Mutating a minibinder against a DUF86 domain-containing protein from Catenovulum

The binder covers a largely helical surface of the target, a DUF86 domain-containing protein from Catenovulum, where exposed nonpolar side chains lie among acidic and basic ones. Every structure and outcome here is computed rather than measured, so each statement about binding is a prediction.

Target sequence: MTDGLKLYLNEVQSHIASNLTQLEELREDILNQNFRPRDYRATERLLQLSTEACIGLAKHLTKKIQKVAASDAYQAFKILAENNFITLEELAEWRKIIGMRNSLVHDYLNIDLQVLEQILINQKYLTLSDFTNKAIHILK

Starting binder, 84 residues: MAEVLRIADAMVDIADDAVDNGSSDEYYLEIIKVLETFIRILEAAANSEANDEDEKETYRYIARLMRALKAWVEEDIEEREEEQ

Predicted structure:
């Protein structure tokens, strides 16, 4: 593994770990009815940044497995599912995550506030952490 | 912020494609120049008082990521020269 790739993986790992800590704090705030309007934007930003990091990891992992350049974010995860690195259930979850990311990026639309609340309350952001840990383990 | 993330994503794809396809040294140098320009913009944004502390930290992260990518491209050129 090259020094450049090591630096990339270390930065992604540190970034996602920090983001998850902040998401847990926001979850505690919403459960304790201490959630301010700006906390919705913080949640959205943390989810967006973590998702982009996971997409980057997925693209690196697909190149390691098959030497195939994924055409887009979803294609990267589809290749991983075809190679049994994630389940079909996980792939369906990633389709939803990427769909929300595309709305933020391409349409400049904020995520529905009730959806953000469900992601926090039900800890749906753990999908990002679980994937990160698996991908980093394989790439290192 | 969405635009900055899209640019970062594109740079990762461009660098990965160049490394995988064994692109010319000239093309690698152009990638490095673009990365250097993007890093300067990111670091300026990270120091701008127009951005809050969370935004500044995000720009710092993306700049570190782009520096890692640049190092990767630079190492690939060196490795190719050593193998010849």
């Amino acid at each position: 593994m090259t020094d450049g790739l090591k630096l990339y993986l270390n930065e992604v790992q540190s970034h996602i770990a920090s983001n998850l800590t902040q998401l847990e704090e926001l979850r505690e705030d919403i459960l304790n009815q201490n959630f301010r309007p700006r906390d919705y934007r913080a949640t959205e930003r943390l989810l967006q940044l973590s998702t982009e990091a996971c997409i980057g990891l997925a693209k690196h992992l697909t190149k390691k497995i098959q030497k195939v350049a994924a055409s887009d974010a979803y294609q990267a995860f589809k290749i991983l599912a075809e190679n049994n690195f994630i389940t079909l259930e996980e792939l369906a979850e990633w389709r939803k995550i990427i769909g929300m990311r595309n709305s933020l990026v391409h349409d400049y639309l904020n995520i529905d506030l009730q959806v953000l609340e469900q992601i926090l309350i039900n800890q749906k952001y753990l999908t990002l952490s679980d994937f990160t840990n698996k991908a980093i383990h394989i790439l290192k | 912020m969405a635009e900055v993330l899209r640019i970062a994503d594109a740079m990762v794809d461009i660098a990965d494609d160049a490394v995988d396809n064994g692109s010319s040294d000239e093309y690698y140098l152009e990638i490095i120049k673009v990365l250097e320009t993007f890093i300067r913009i990111l670091e300026a944004a990270a120091n701008s008082e127009a951005n809050d502390e969370d935004e500044k930290e995000t720009y710092r992260y993306i700049a570190r990521l782009m520096r890692a990518l640049k190092a990767w491209v630079e190492e690939d050129i060196e490795e190719r020269e050593e193998e010849q």

At the start, the binder's helix 1 runs past the target's Leu49, Glu52, Lys59, Lys63 and Arg101. Its helix 3 follows the target's N-terminal stretch, from Thr2 past Tyr8 to His15. Each variant is made from the running best and compared with it.

Variant 1. Changing Arg64 to Lys in helix 3 gives a poorer predicted binder. The arginine rests against the target's Glu11 and forms a salt bridge with it, whereas the lysine variant cannot be placed reliably on the target. Positive charge alone is evidently not enough here, and the starting design stays.

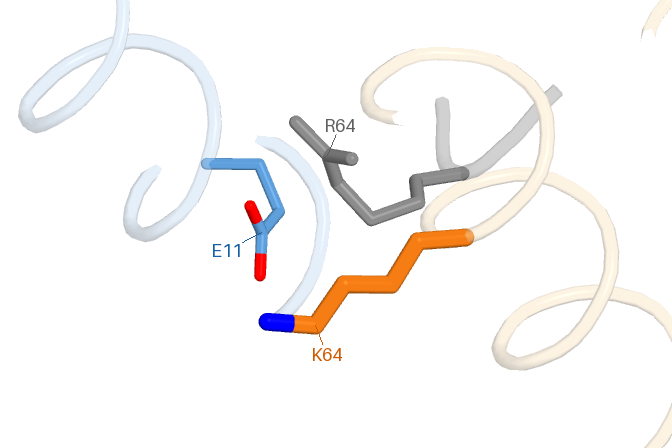
Arg64 to Lys beside the target's Glu11, with the old side chain in gray, the new one in orange and target residues in blue. Throughout, dashed lines are the polar contacts of just the one model drawn; the text counts only contacts that most of the models share.

Variant 2. Asp9 to Asn, in helix 1, makes a better predicted binder and becomes the running best. The aspartate forms salt bridges with the target's Lys59 and Arg101 but also sits close to the acidic Glu52. Neutral asparagine gives up those bridges and hydrogen-bonds to the Glu52 backbone. The binder's Arg6 gains a salt bridge to Glu52 and trades its backbone hydrogen bond with Val105 for one with Arg101, despite nearing that residue's positive charge. Relief of the repulsion from Glu52 probably outweighs the lost bridges.

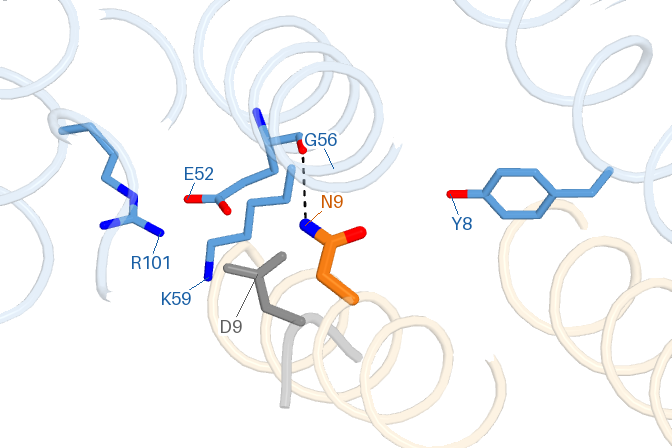
Asp9 to Asn among the target's Tyr8, Glu52, Gly56, Lys59 and Arg101.

Variant 3. With Leu5 to Val in helix 1, the design is a poorer predicted binder. Leucine lies against the target's Leu49 and Glu52, but the shorter valine reaches only Glu52. The binder's Arg6 also loses its salt bridge to Glu52 and its contact with Arg101. Leucine is kept, its reach apparently being needed to cover Leu49.

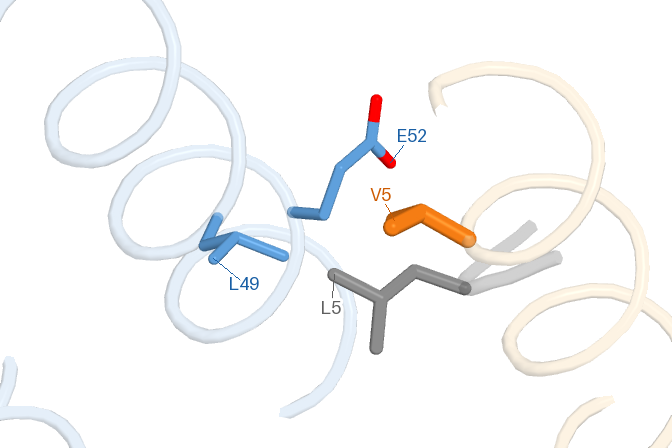
Leu5 to Val next to the target's Leu49 and Glu52.

Variant 4. Ala2 to Met, near the start of helix 1, leaves predicted binding about the same. Alanine only grazes the target's Glu52, while methionine settles against Gln48. Elsewhere, the binder's Asp16 gains a hydrogen bond to His60, and Arg6 loses the same interactions as in variant 3. The gains and losses may cancel, and the mutation is not adopted.

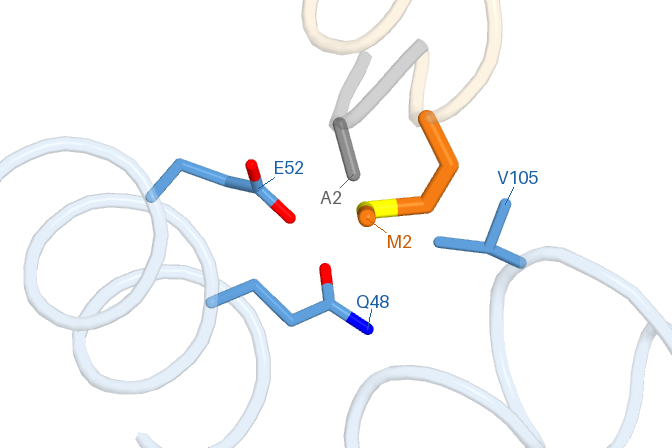
Ala2 to Met near the target's Gln48, Glu52 and Val105.

Variant 5. Replacing Glu75 with Trp in helix 3 yields a poorer predicted binder, with no dependable model of the complex. Glutamate accepts hydrogen bonds from the backbone of the target's Asp3 and Gly4, even though Asp3 shares its charge. Exposed backbone NH groups at the start of a helix suit a carboxylate, and tryptophan probably cannot fill that role. Glu75 stays.

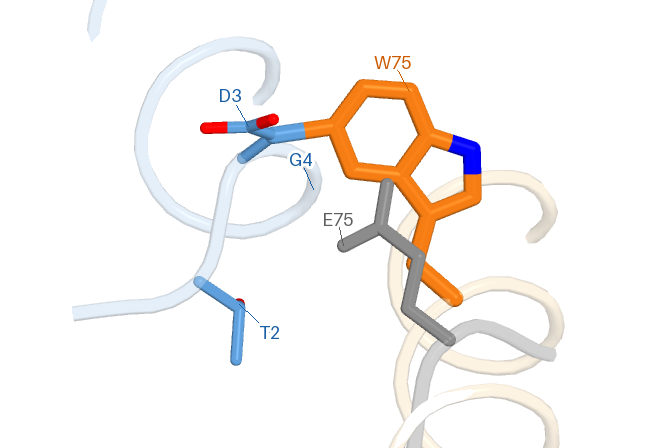
Glu75 to Trp by the target's Thr2, Asp3 and Gly4.

Variant 6. Asp16 to Leu, in helix 1, produces a better predicted binder and is carried forward. The aspartate forms a salt bridge with the target's Lys63. Leucine instead nestles against both Lys63 and His60, while the binder's Trp72 loses contact with His60. A histidine ring and a lysine's hydrocarbon stem offer nonpolar surface, and covering it seems to be worth more than an exposed charge pair.

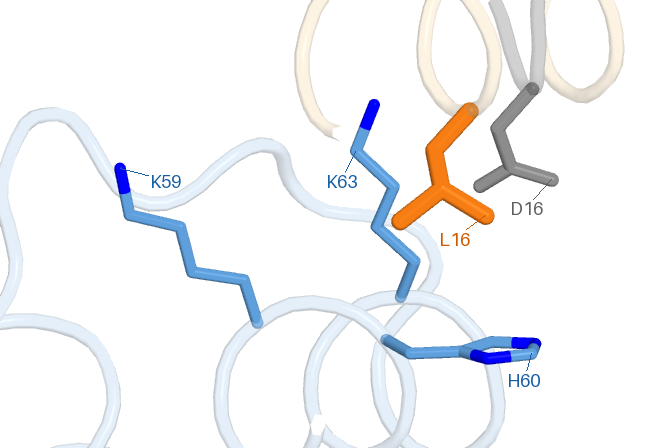
Asp16 to Leu with the target's Lys59, His60 and Lys63.

Variant 7. Trimming Ala68 to Gly in helix 3 leaves a poorer predicted binder. The alanine methyl sits against the target's Leu7 and Tyr8, which glycine merely brushes, and the binder's Arg6 loses its bridge to Glu52. Weaker nonpolar contact is a likely cause, perhaps along with glycine's tendency to loosen helices. The mutation is dropped.

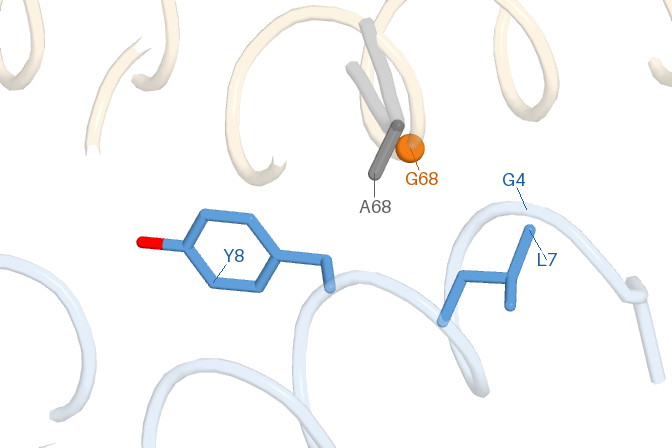
Ala68 to Gly facing the target's Gly4, Leu7 and Tyr8.

Variant 8. Val12 to Ile, in helix 1, gives a poorer predicted binder, so valine stays. Both side chains touch the target's Tyr8. The salt bridge from the binder's Arg6 to Glu52 disappears, but it also does so in variant 4 with no net cost. The contacts do not clearly explain this result.

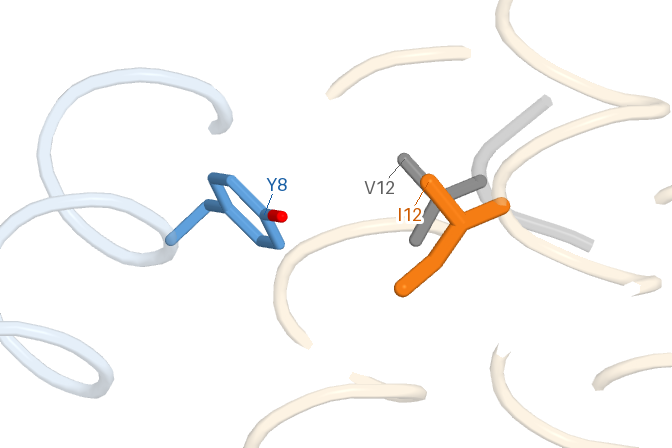
Val12 to Ile against the target's Tyr8.

Variant 9. Leu65 to Phe, in helix 3, makes a far poorer predicted binder. Leucine fits against the target's Tyr8, while the phenylalanine variant finds no convincing position on the target. Both residues are hydrophobic, which suggests a problem of shape, with too little room for a rigid ring. Leucine is retained.

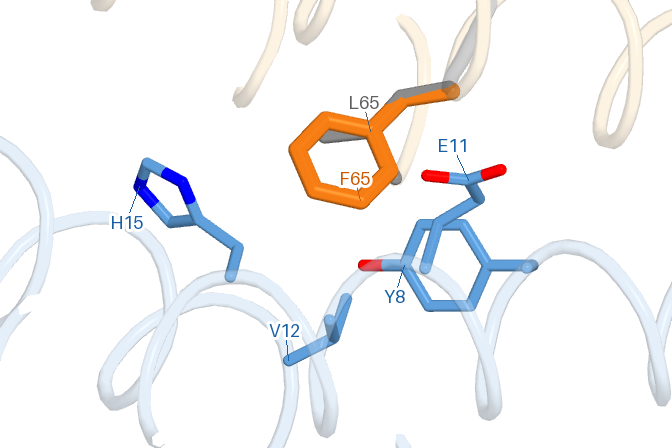
Leu65 to Phe, overlaid on the earlier design's pose, with the target's Tyr8, Glu11, Val12 and His15.

Variant 10. With Asp13 to Trp in helix 1, the design is a far poorer predicted binder and is set aside. Aspartate forms a salt bridge with the target's Lys59, and with tryptophan the binding arrangement becomes uncertain. The lost charge, the added bulk or both could be responsible.

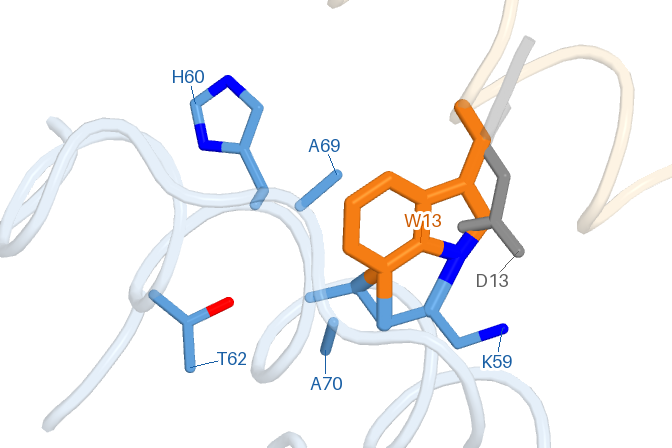
Asp13 to Trp near the target's Lys59, His60, Thr62, Ala69 and Ala70.

Variant 11. Leu65 to Tyr and Ala71 to Leu, both in helix 3, together give a far poorer predicted binder. Before the change, Leu65 contacts the target's Tyr8 and Ala71 lightly touches Gly4; afterward, no reliable complex emerges. The result fits the idea that a ring crowds position 65, but the two effects cannot be separated. Neither mutation is kept.

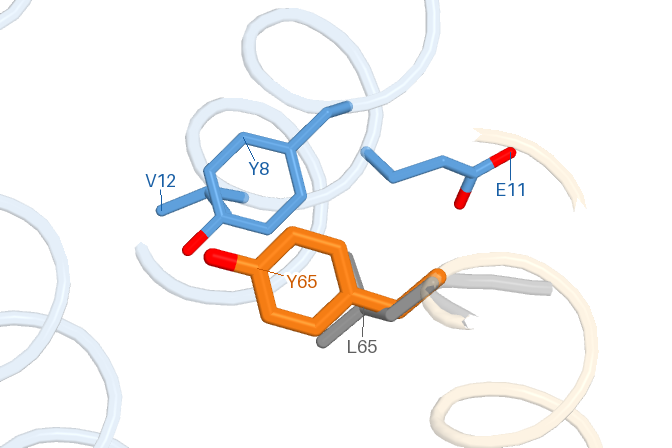
Leu65 to Tyr, overlaid on the earlier design's pose, with the target's Tyr8, Glu11 and Val12.

Variant 12. Glu75 to Arg results in a far poorer predicted binder, whose placement is uncertain. In the running best, the glutamate hydrogen-bonds to the target's Thr2 as well as the backbone of Asp3 and Gly4. Arginine could in principle pair with Asp3, but its side chain donates hydrogen bonds where this site appears to need an acceptor. Glutamate remains.

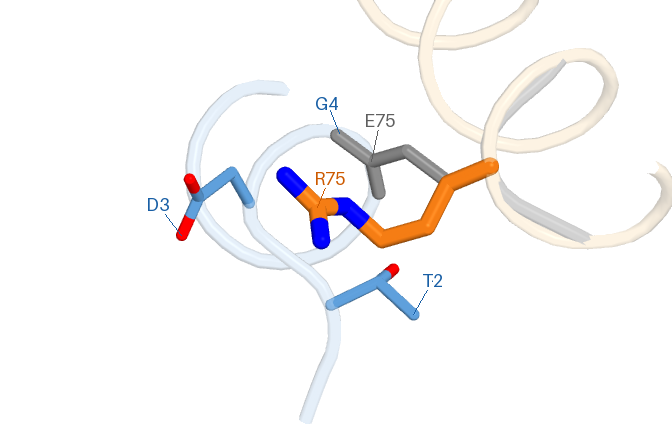
Glu75 to Arg, overlaid on the earlier design's pose, with the target's Thr2, Asp3 and Gly4.

Variant 13. Enlarging Ala68 to Tyr gives a better predicted binder, which takes over as the running best. Tyrosine keeps alanine's contacts with the target's Leu7 and Tyr8 and extends to Glu11. The binder's Leu65 now also touches the target's Val12, and Asp13 gains a salt bridge and a backbone hydrogen bond with Lys63. Taken with the glycine result, this suggests open surface that rewards fuller coverage.

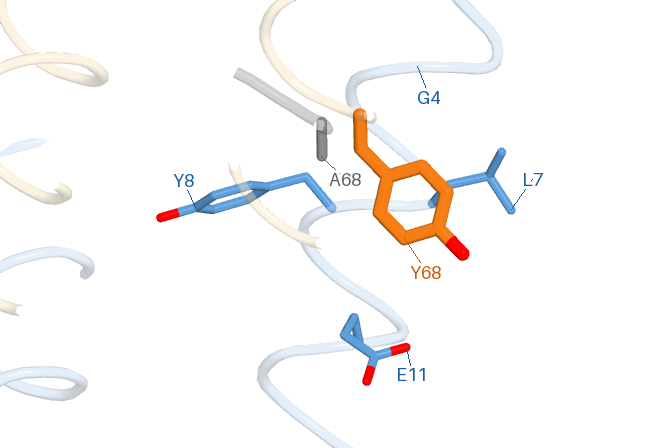
Ala68 to Tyr over the target's Gly4, Leu7, Tyr8 and Glu11.

Variant 14. Arg64 to Gln is neither a better nor a poorer predicted binder to any clear degree. Glutamine still lies against the target's Glu11, although the salt bridge is gone. That charge pair therefore looks dispensable in this design, but with nothing gained, arginine stays.

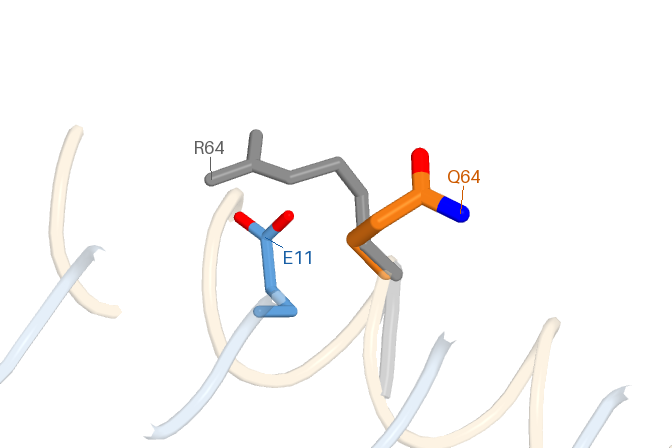
Arg64 to Gln beside the target's Glu11.

Variant 15. Leu65 to Phe, now alongside Tyr68, gives a far poorer predicted binder. Leucine at this stage contacts the target's Tyr8, Glu11 and Val12, and phenylalanine again leaves the complex without a trustworthy model. The repeat strengthens the inference that this is a snug site, and leucine is kept.

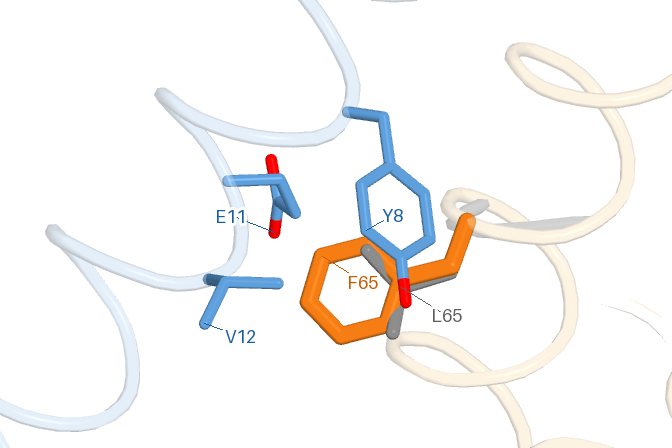
Leu65 to Phe, overlaid on the earlier design's pose, with the target's Tyr8, Glu11 and Val12.

Variant 16. Asp54 to Gly, in helix 3, makes little difference to predicted binding. Aspartate touches the target's Arg45 and forms a salt bridge with it, while glycine hardly reaches it. The pair probably contributes little, as is common for charges at the rim of an interface. The running best is unchanged.

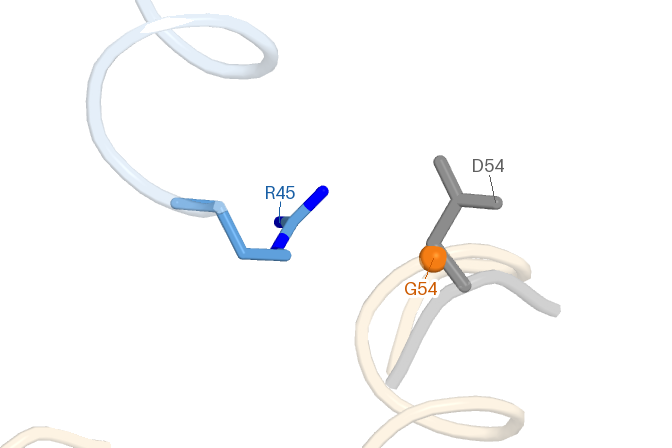
Asp54 to Gly near the target's Arg45.

Variant 17. Shortening Arg64 to Asn makes a poorer predicted binder and is not carried forward. Asparagine touches the target's Glu11 without a salt bridge, and the binder's Arg6 loses some contact with Arg101. Since glutamine is tolerated and lysine is not, charge cannot explain the series. The site may prefer a fairly long side chain with a flat, hydrogen-bonding tip, as in arginine and glutamine.

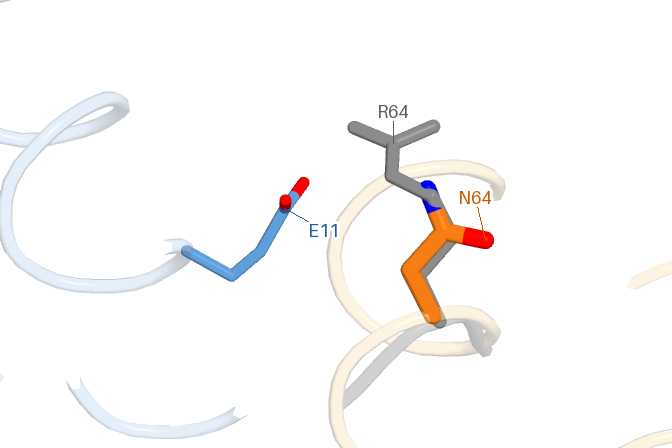
Arg64 to Asn beside the target's Glu11.

Variant 18. Glu75 to Tyr yields a far poorer predicted binder, so glutamate stays. It removes the carboxylate that hydrogen-bonds to the target's Thr2 and the backbone of Asp3 and Gly4, and no credible arrangement takes its place. Like tryptophan and arginine, tyrosine seems unable to cap the start of this target helix.

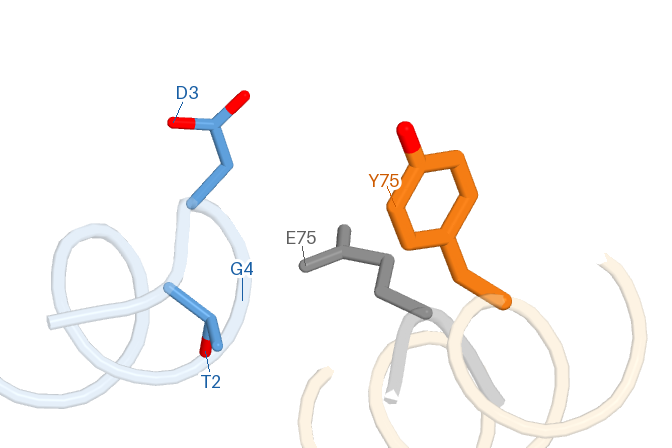
Glu75 to Tyr by the target's Thr2, Asp3 and Gly4.

Variant 19. Asp20 to Gln in helix 1 and Trp72 to Phe in helix 3 together make a better predicted binder, and both are kept. Asp20 has no consistent target contact by this stage, and glutamine only skims the target's Lys63 and Lys67. Phenylalanine covers Thr2, Gly4 and Leu5 as tryptophan does, without the hydrogen bond to Thr2. The binder's Thr58 loses contact with Leu49. These contacts offer no clear reason for the gain, and neither mutation can be credited alone.

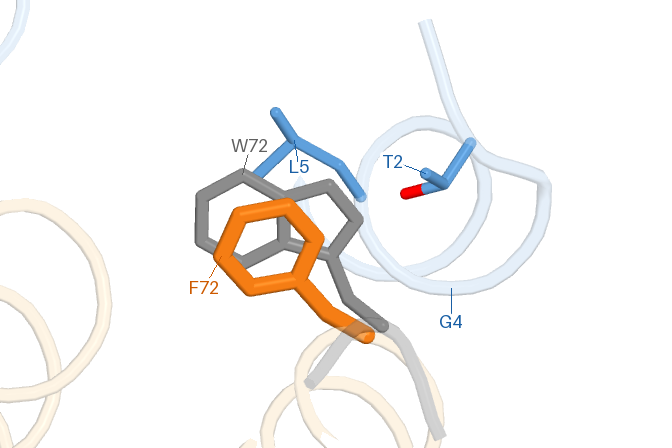
Trp72 to Phe against the target's Thr2, Gly4 and Leu5.

Variant 19 is the best design overall, carrying Asp9 to Asn, Asp16 to Leu, Asp20 to Gln, Ala68 to Tyr and Trp72 to Phe. It is a far better predicted binder than the start, and its interface is modelled with confidence.

Final binder: MAEVLRIANAMVDIALDAVQNGSSDEYYLEIIKVLETFIRILEAAANSEANDEDEKETYRYIARLMRYLKAFVEEDIEEREEEQ

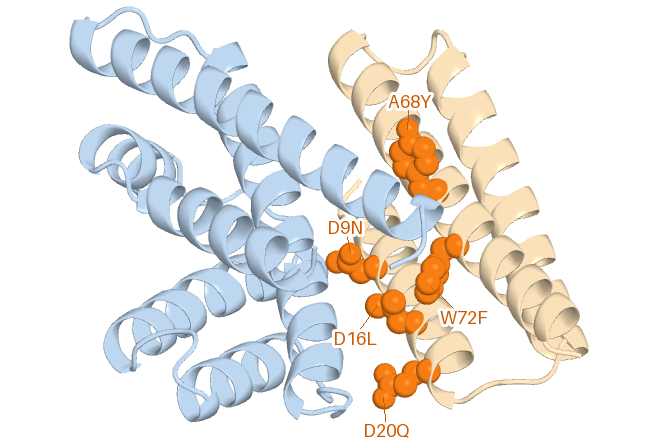
The final complex, with the target in pale blue, the binder in pale orange and the side chains that differ from the start as orange spheres.

Along the target's N-terminal helix, the predictions favor closely fitted nonpolar side chains around Leu7 and Tyr8: on the binder, valine at 12, leucine at 65 and tyrosine at 68. Binder position 72 accommodates an aromatic ring over the target's Gly4, while Glu75 supplies a carboxylate for the exposed backbone nearby. Arginine or glutamine at binder position 64 suits the target's Glu11. The binder's Tyr61 also contacts Glu11 and His15, though it is untested.

On the binder's helix 1, the predictions favor Leu5 against the target's Leu49, neutral Asn9 beside Glu52, acidic Asp13 toward Lys59 and Lys63, and Leu16 over His60 and Lys63. Salt bridges vary in value: those from binder positions 9, 16, 54 and 64 can each be given up without predicted loss, given a suitable replacement.

The predictions argue against shrinking binder positions 5 or 68, isoleucine at 12, lysine or asparagine at 64, and aspartate at 9. The largest predicted losses come with a ring at 65, tryptophan at 13, and arginine or tyrosine in place of Glu75.